# Nanobody mutations against a bacterial microcompartment protein

How does a binder grip a surface where small hydrophobic side chains lie among charged and polar ones? This mostly helical site, on a bacterial microcompartment domain-containing protein from Eubacteriales, asks a nanobody (VHH) to cover nonpolar groups while leaving charges hydrated or paired. All structures and outcomes here are computed predictions, untested by experiment.

Target sequence: MKIELINGVSRGTLEIIARKISDRTITDRILQNEFTAVGLCQGDIVSMLVASDIAEKTSDVVVSEISGVCPQHITCLGIFGDVTSVEASLAVIESRLNKK

Starting nanobody: QVQLVESGGGLVQPGGSLRLSCAASGFPDFMFAAFNTGWFRQAPGQGLEAVAAISPFRRRTYYADSVKGRFTISRDNSKNTLYLQMNSLRAEDTAVYYCAAKRPSDDPLSLDYDYWGQGTLVTVSS

A model of the two together, with the target as the first chain:
């Protein structure tokens, strides 16, 4: 599983991410600069659904799939919030799902 | 119900080393991993001061200037344990050492921690 954090996400990057999210409510919030950080998790769909549930239960974040062309049932999860909330969610995801 | 319990304190000569441990319990369902953790100390007649802290993600570490290069903070989330390796100990390191945990914040070395241990005494003396 690949896990990354972007703090202070650039405008161009937010626009790329927003085009890959189908939920217009979430994309409107992203493009209004409501969130200062983005957590990114990439892996198989089952693991990303578990990571999404962990993220929402750990801290005050918004979660969404970031869609791409993936023939192998691999997807990307976006976790949106302030940097401390996103870090908390990513830490629990890593601890629970990335035990190496 | 959260508890933090320090161990590893004792008497050591100047130049010596000690390793402190802090066992955390009562955190639900891997939530220890979400917390900032740190070590603080209080010398006789002095106020409480920050020694070191470690962030929950990417394990970014922070040190007081007085201990940089001599002390190393680490954590093992699989064991719910925080560590402080103290090398090149000096008489001025004599203090009661406390571990602490808080939800992530912008200032890991601030004193506004939510959970505190009972302390372990470190004495550095000839």
């Amino acid at each position: 599983m690949k896990i990354e954090l972007i703090n202070g996400v650039s405008r161009g990057t937010l626009e790329i991410i927003a085009r890959k999210i189908s939920d217009r409510t979430i994309t409107d919030r992203i493009l209004q600069n409501e969130f200062t950080a983005v957590g990114l998790c990439q892996g198989d769909i089952v693991s990303m659904l578990v990571a999404s549930d962990i993220a929402e239960k750990t801290s005050d974040v918004v979660v969404s799939e970031i869609s791409g062309v993936c023939p192998q049932h691999i997807t990307c999860l976006g976790i949106f919030g302030d940097v401390t909330s996103v870090e908390a969610s990513l830490a629990v995801i890593e601890s629970r799902l990335n035990k190496k | 119900q959260v508890q933090l319990v320090e161990s590893g304190g004792g008497l050591v000569q100047p130049g010596g080393s000690l390793r402190l441990s802090c066992a955390a319990s009562g955190f639900p369902d891997f939530m220890f991993a979400a917390f900032n953790t740190g070590w603080f100390r209080q010398a006789p007649g002095q106020g409480l001061e920050a020694v070191a802290a470690i962030s929950p993600f990417r394990r970014r570490t922070y040190y007081a200037d007085s201990v940089k290069g001599r002390f190393t903070i680490s954590r093992d989330n699989s064991k719910n344990t925080l560590y402080l390796q103290m090398n090149s100990l000096r008489a001025e390191d004599t203090a009661v050492y406390y571990c602490a945990a808080k939800r992530p914040s912008d200032d890991p070395l601030s004193l506004d921690y939510d959970y505190w241990g009972q302390g372990t005494l470190v004495t550095v003396s000839s």

Numbering is sequential along each chain, with no antibody scheme. Initially, the binder's CDR1 residues Phe30, Met31, Ala33 and Ala34 rest on target Arg96, Thr58, Val92 and Ala88, respectively. In CDR2, Phe57 lies against target Ile3, Leu5, Glu87, Leu90 and Ala91, and Arg58 forms a salt bridge with target Glu4. In CDR3, Pro104 meets target Thr84. Each design mutates the baseline, the best nanobody so far, and is compared with it.

## 1. A34G + P56W

Predicted affinity falls sharply with A34G + P56W. Glycine removes the methyl group resting on target Ala88, and tryptophan adds bulk where CDR2's Pro56 only grazes target Ala91. Either could spoil the fit, but the complex cannot be modelled reliably.

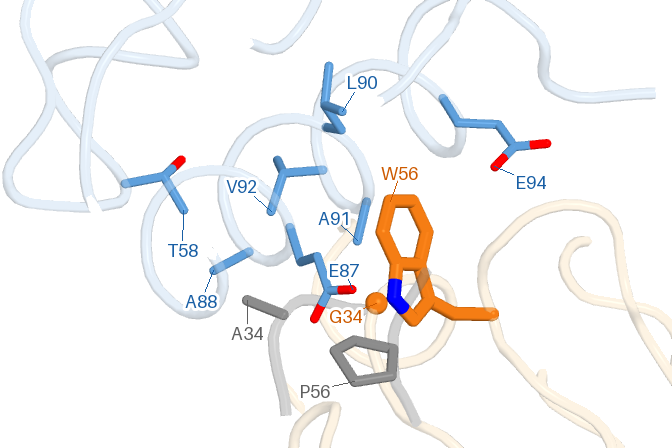
P56W and A34G near target Ala88 and Ala91, with old side chains gray, new ones orange and target residues blue. Throughout, dashed lines are the polar contacts of just the one model drawn; the text counts only contacts that most of the models share.

## 2. M31W + P104Y

M31W + P104Y is predicted to weaken binding. Large aromatics replace the side chains touching target Thr58 and Thr84. Crowding is plausible, although the new contacts are uncertain.

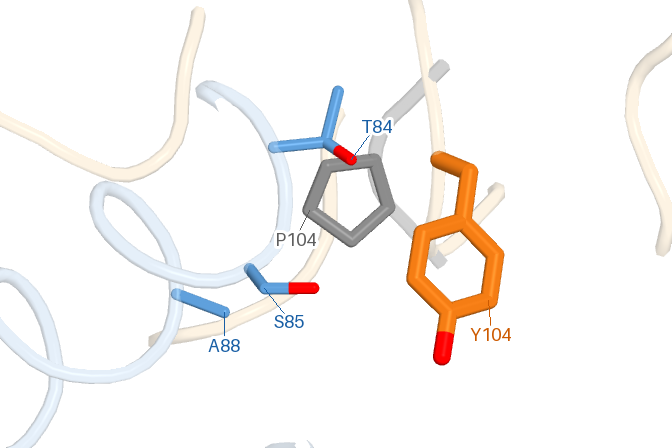
P104Y beside target Thr84, Ser85 and Ala88.

## 3. A33V + F57V

A33V + F57V brings a large predicted loss, with no dependable binding geometry. Valine is probably too short to span target Ile3, Leu5 and Leu90 as Phe57 does, while at position 33 it may crowd target Val92.

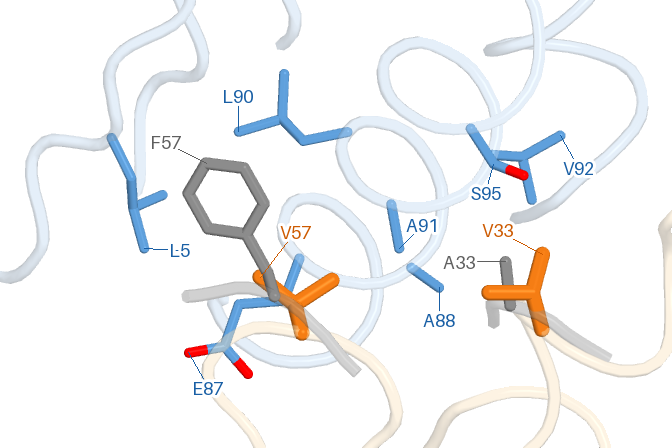
F57V and A33V with target Leu5, Leu90 and Val92.

## 4. D29R + P104G

D29R + P104G is computed to be strongly unfavorable. CDR1's Asp29 has no stable target partner, whereas Pro104 touches target Thr84. Glycine may sacrifice that packing and loosen CDR3, but the binder's placement is unresolved and the charge reversal could also matter.

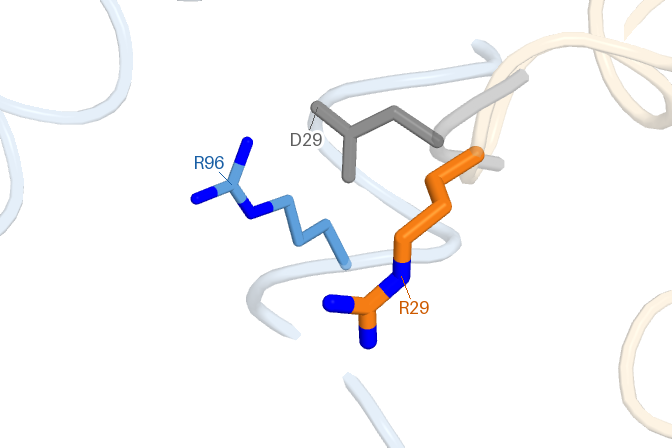
D29R near target Arg96, with the variant superimposed on the earlier design's pose.

## 5. F30D + F35Y

Predicted affinity rises with F30D + F35Y, and this design becomes the baseline. Asp30 packs against target Arg96 as phenylalanine did, and its negative charge may suit that neighbor, though no salt bridge appears. CDR1 position 35 has no lasting target contact before or after. Neither mutation can be credited alone.

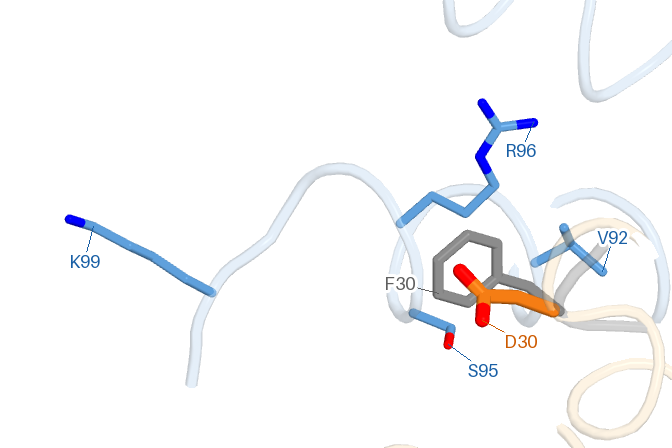
F30D among target Ser95, Arg96 and Lys99.

## 6. A33V + R103K

A33V + R103K gives a predicted loss. Position 33 shifts from target Val92 to Ala91 and Ser95, and binder Asp30 leaves target Arg96, suggesting that valine displaces CDR1. In CDR3, lysine fails to keep the hydrogen bond that the baseline's Arg103 makes to the target's Thr58 backbone.

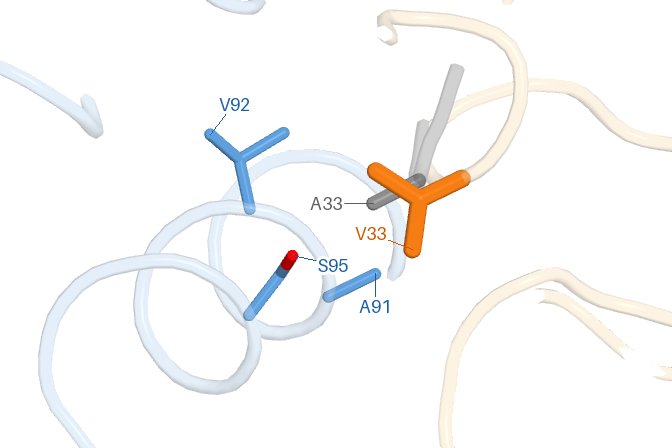
A33V against target Ala91, Val92 and Ser95.

## 7. D30N + M31W

D30N + M31W is predicted to weaken binding greatly. Asparagine removes the charge beside target Arg96, and tryptophan puts a rigid ring where flexible methionine meets target Thr58. Without a trustworthy model of the complex, both remain possible causes.

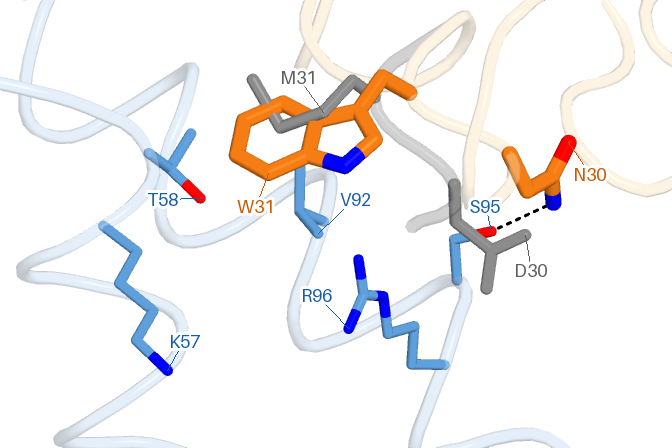
M31W and D30N near target Thr58 and Arg96.

## 8. M31E + F57W

With M31E + F57W, predicted affinity falls steeply and no clear binding arrangement emerges. Glutamate may be costly to dehydrate against target Thr58, and tryptophan may be too large for the patch that binder Phe57 covers.

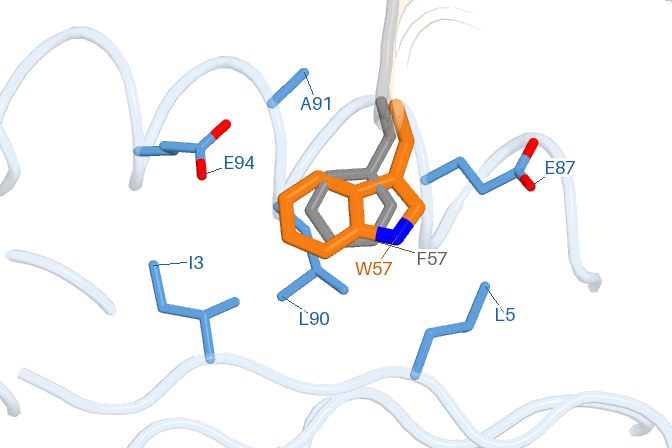
F57W facing target Ile3, Leu5 and Leu90.

## 9. T37L + R59G

T37L + R59G is computed to be favorable, and both mutations join the baseline. Neither CDR1 position 37 nor CDR2 position 59 steadily touches the target, before or after. Elsewhere, binder Asp30 gains packing on target Ser95, and binder Ala33 on target Ala91, so the benefit may come indirectly through loop shape.

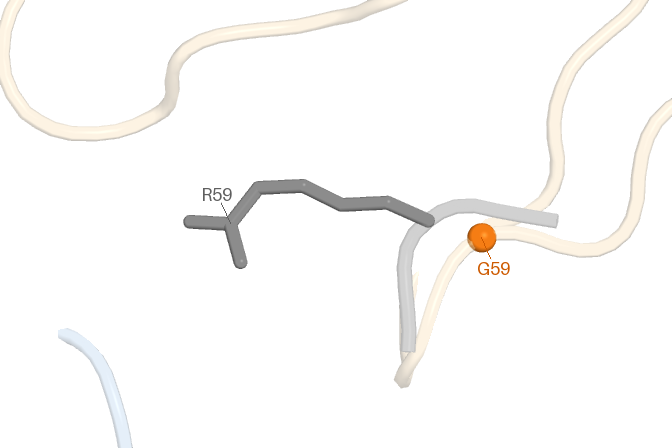
R59G, with no target residue near enough to draw.

## 10. A33I + F57Y

A large predicted loss follows A33I + F57Y. Isoleucine adds bulk where alanine fits against target Ala91 and Val92, and tyrosine brings a hydroxyl to a largely nonpolar contact. Either might interfere, but the new interface is undetermined.

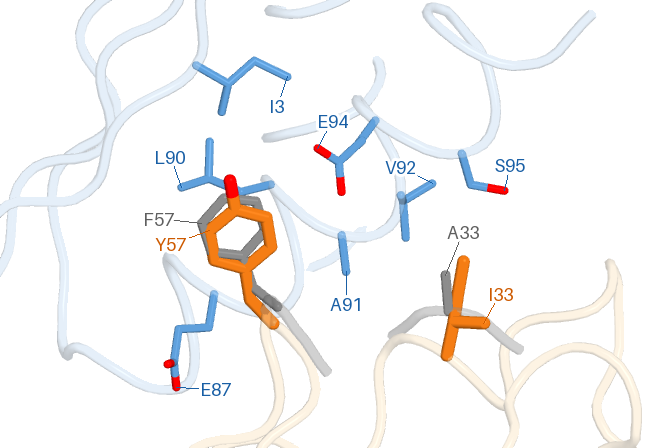
F57Y and A33I with target Ile3, Leu90, Ala91 and Val92.

## 11. P56A + R58D

Predicted affinity falls markedly for P56A + R58D. Pro56 brushes target Glu87, Ala88 and Ala91, while alanine brushes only the last. Asp58 loses arginine's hydrogen bond to the target's Ile3 backbone and may be repelled by nearby glutamates. Binder Ala33 also leaves target Ala91, and a new salt bridge from binder Asp30 to target Arg96 apparently cannot compensate.

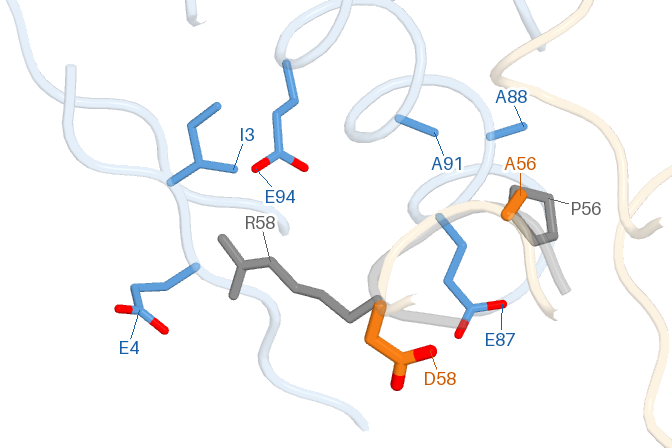
R58D and P56A near target Ile3, Glu4, Ala91 and Glu94.

## 12. D30N + F57R

D30N + F57R is computed to be highly unfavorable. Asn30 adds a hydrogen bond to target Ser95, and Arg57 a salt bridge to target Glu94. However, position 57 gives up target Ile3 and Leu5, and binder Arg58 loses its bond to the target backbone. The new polar contacts seem a poor exchange for that hold on the strand.

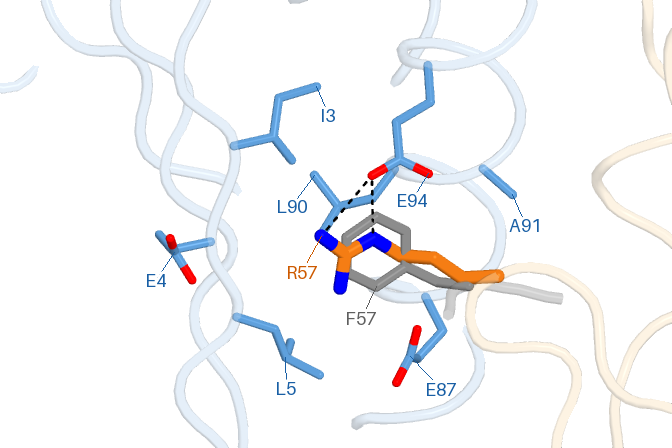
F57R among target Ile3, Leu5 and Glu94.

## 13. M31G + S105G

M31G + S105G is predicted to weaken binding severely, leaving the binder's position uncertain. The mutations remove methionine's packing on target Thr58 and a CDR3 serine that skims target Thr84. The glycines may also make both loops harder to order.

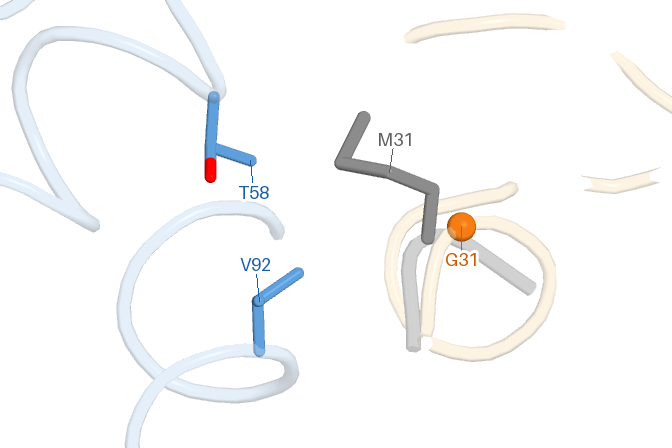
M31G beside target Thr58 and Val92.

## 14. P56F + F57N

P56F + F57N produces a large predicted loss and no reliable complex. Phenylalanine may not fit where Pro56 approaches the target helix, and small, polar asparagine is unlikely to reproduce the broad packing of binder Phe57.

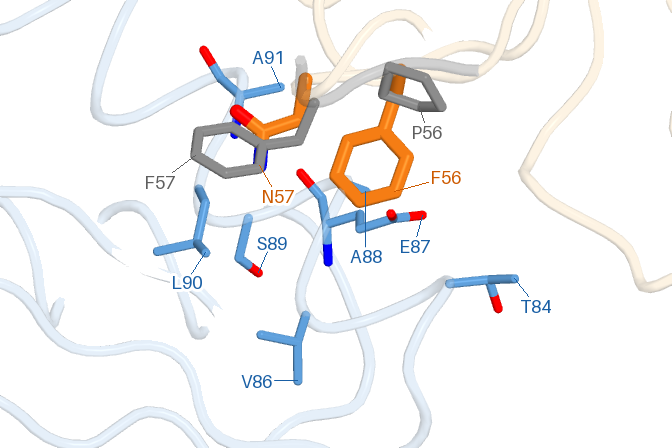
F57N and P56F near target Glu87, Leu90 and Ala91, with the variant overlaid on the earlier design's pose.

## 15. A33L + R103S

Under A33L + R103S, predicted affinity falls far below the baseline. Leu33 keeps alanine's contacts and adds target Ser95, but binder Asp30 loses target Ser95 and Arg96, again suggesting displacement. Ser103 drops the hydrogen bond to target Thr58, although binder Ser105 gains a backbone hydrogen bond with target Thr84.

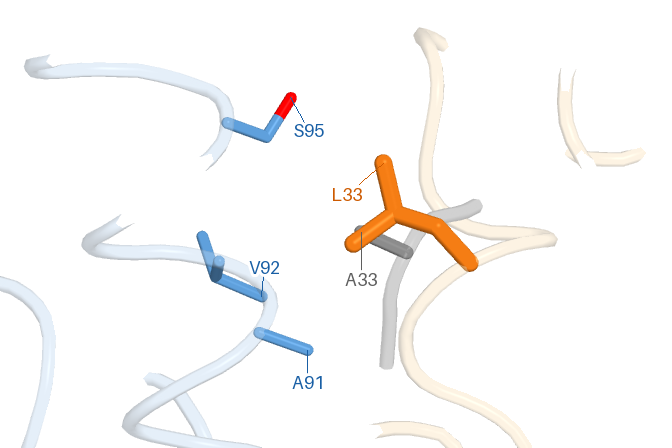
A33L against target Ala91, Val92 and Ser95.

## 16. R58L + R60K

R58L + R60K is computed to be unfavorable. Position 58 trades its hydrogen bond to target Ile3 for packing and a backbone hydrogen bond with target Glu87. CDR2 position 60 loses its faint touch on that glutamate, while binder Ala34 gains packing on target Ala88. The link to the strand may be worth more than these replacements.

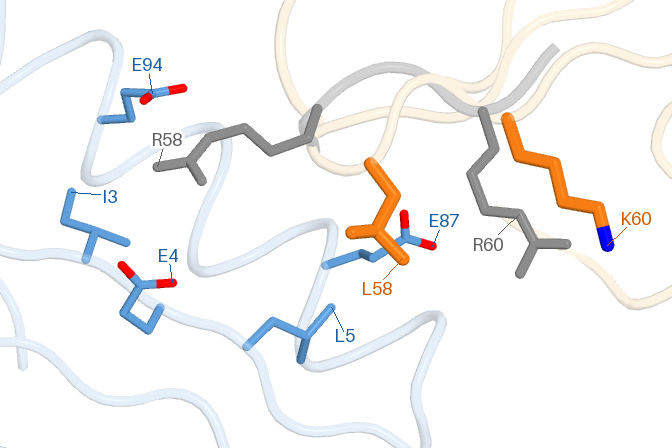
R58L and R60K with target Ile3, Glu4 and Glu87.

## 17. D30G + P56A

D30G + P56A is predicted to strengthen binding, and both mutations are kept. Gly30 gives up target Ser95 and Arg96 and merely grazes target Val92, while Ala56 retains only a light touch on target Ala91. Binder Pro104 gains packing on target Glu87, and binder Ala33 loses target Ala91. These contacts do not readily explain the gain. Since design 11 shares P56A, R58D is the likelier cause of that loss.

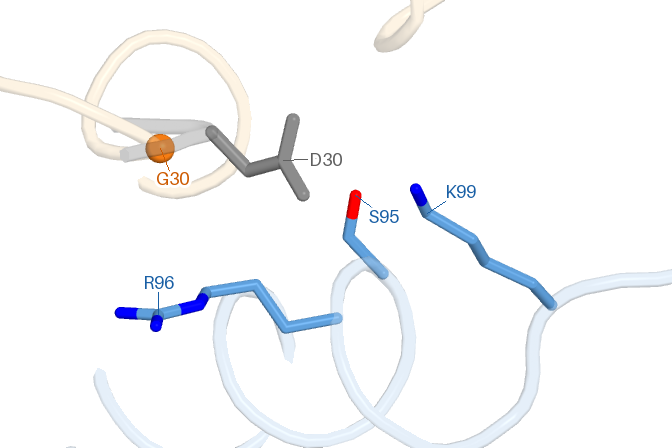
D30G near target Ser95, Arg96 and Lys99.

## What the predictions favor

Design 17 ranks best overall, with predicted affinity far above the start. It differs from the starting nanobody by F30G + F35Y + T37L + P56A + R59G.

Final nanobody: QVQLVESGGGLVQPGGSLRLSCAASGFPDGMFAAYNLGWFRQAPGQGLEAVAAISAFRGRTYYADSVKGRFTISRDNSKNTLYLQMNSLRAEDTAVYYCAAKRPSDDPLSLDYDYWGQGTLVTVSS

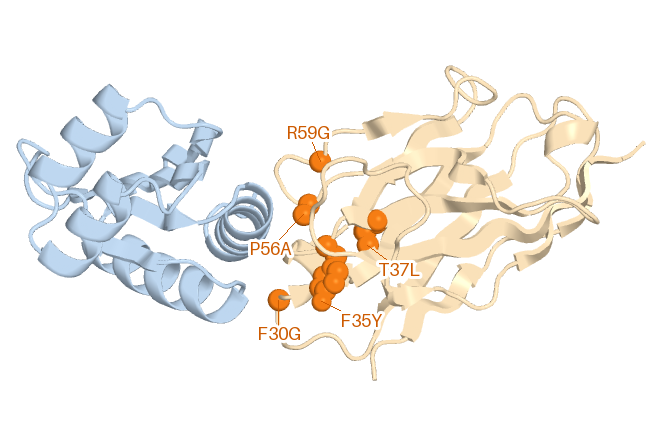
The whole final complex, with the target pale blue, the binder pale orange and side chains that differ from the start as orange spheres.

Because mutations come in pairs, preferences at single positions are inferences. In CDR2, the predictions favor a plain aromatic ring, Phe57, across the patch around target Ile3, Leu5 and Leu90. Beside it, long, cationic Arg58 bonds to the target's Ile3 backbone and pairs with target Glu4 and Glu94. In CDR1, they favor flexible, nonpolar Met31 on target Thr58 and small Ala33 on target Val92. In CDR3, Arg103 donates a hydrogen bond to the target's Thr58 backbone, and compact Pro104 rests on target Thr84, Glu87 and Ala88.

Binder positions 30, 56 and 59 accept small residues. The predictions argue against extra bulk at binder positions 31, 33, 56 and 104, glycine at 31 or 104, acidic residues at 31 or 58, and every tried replacement of Phe57, Arg58 or Arg103.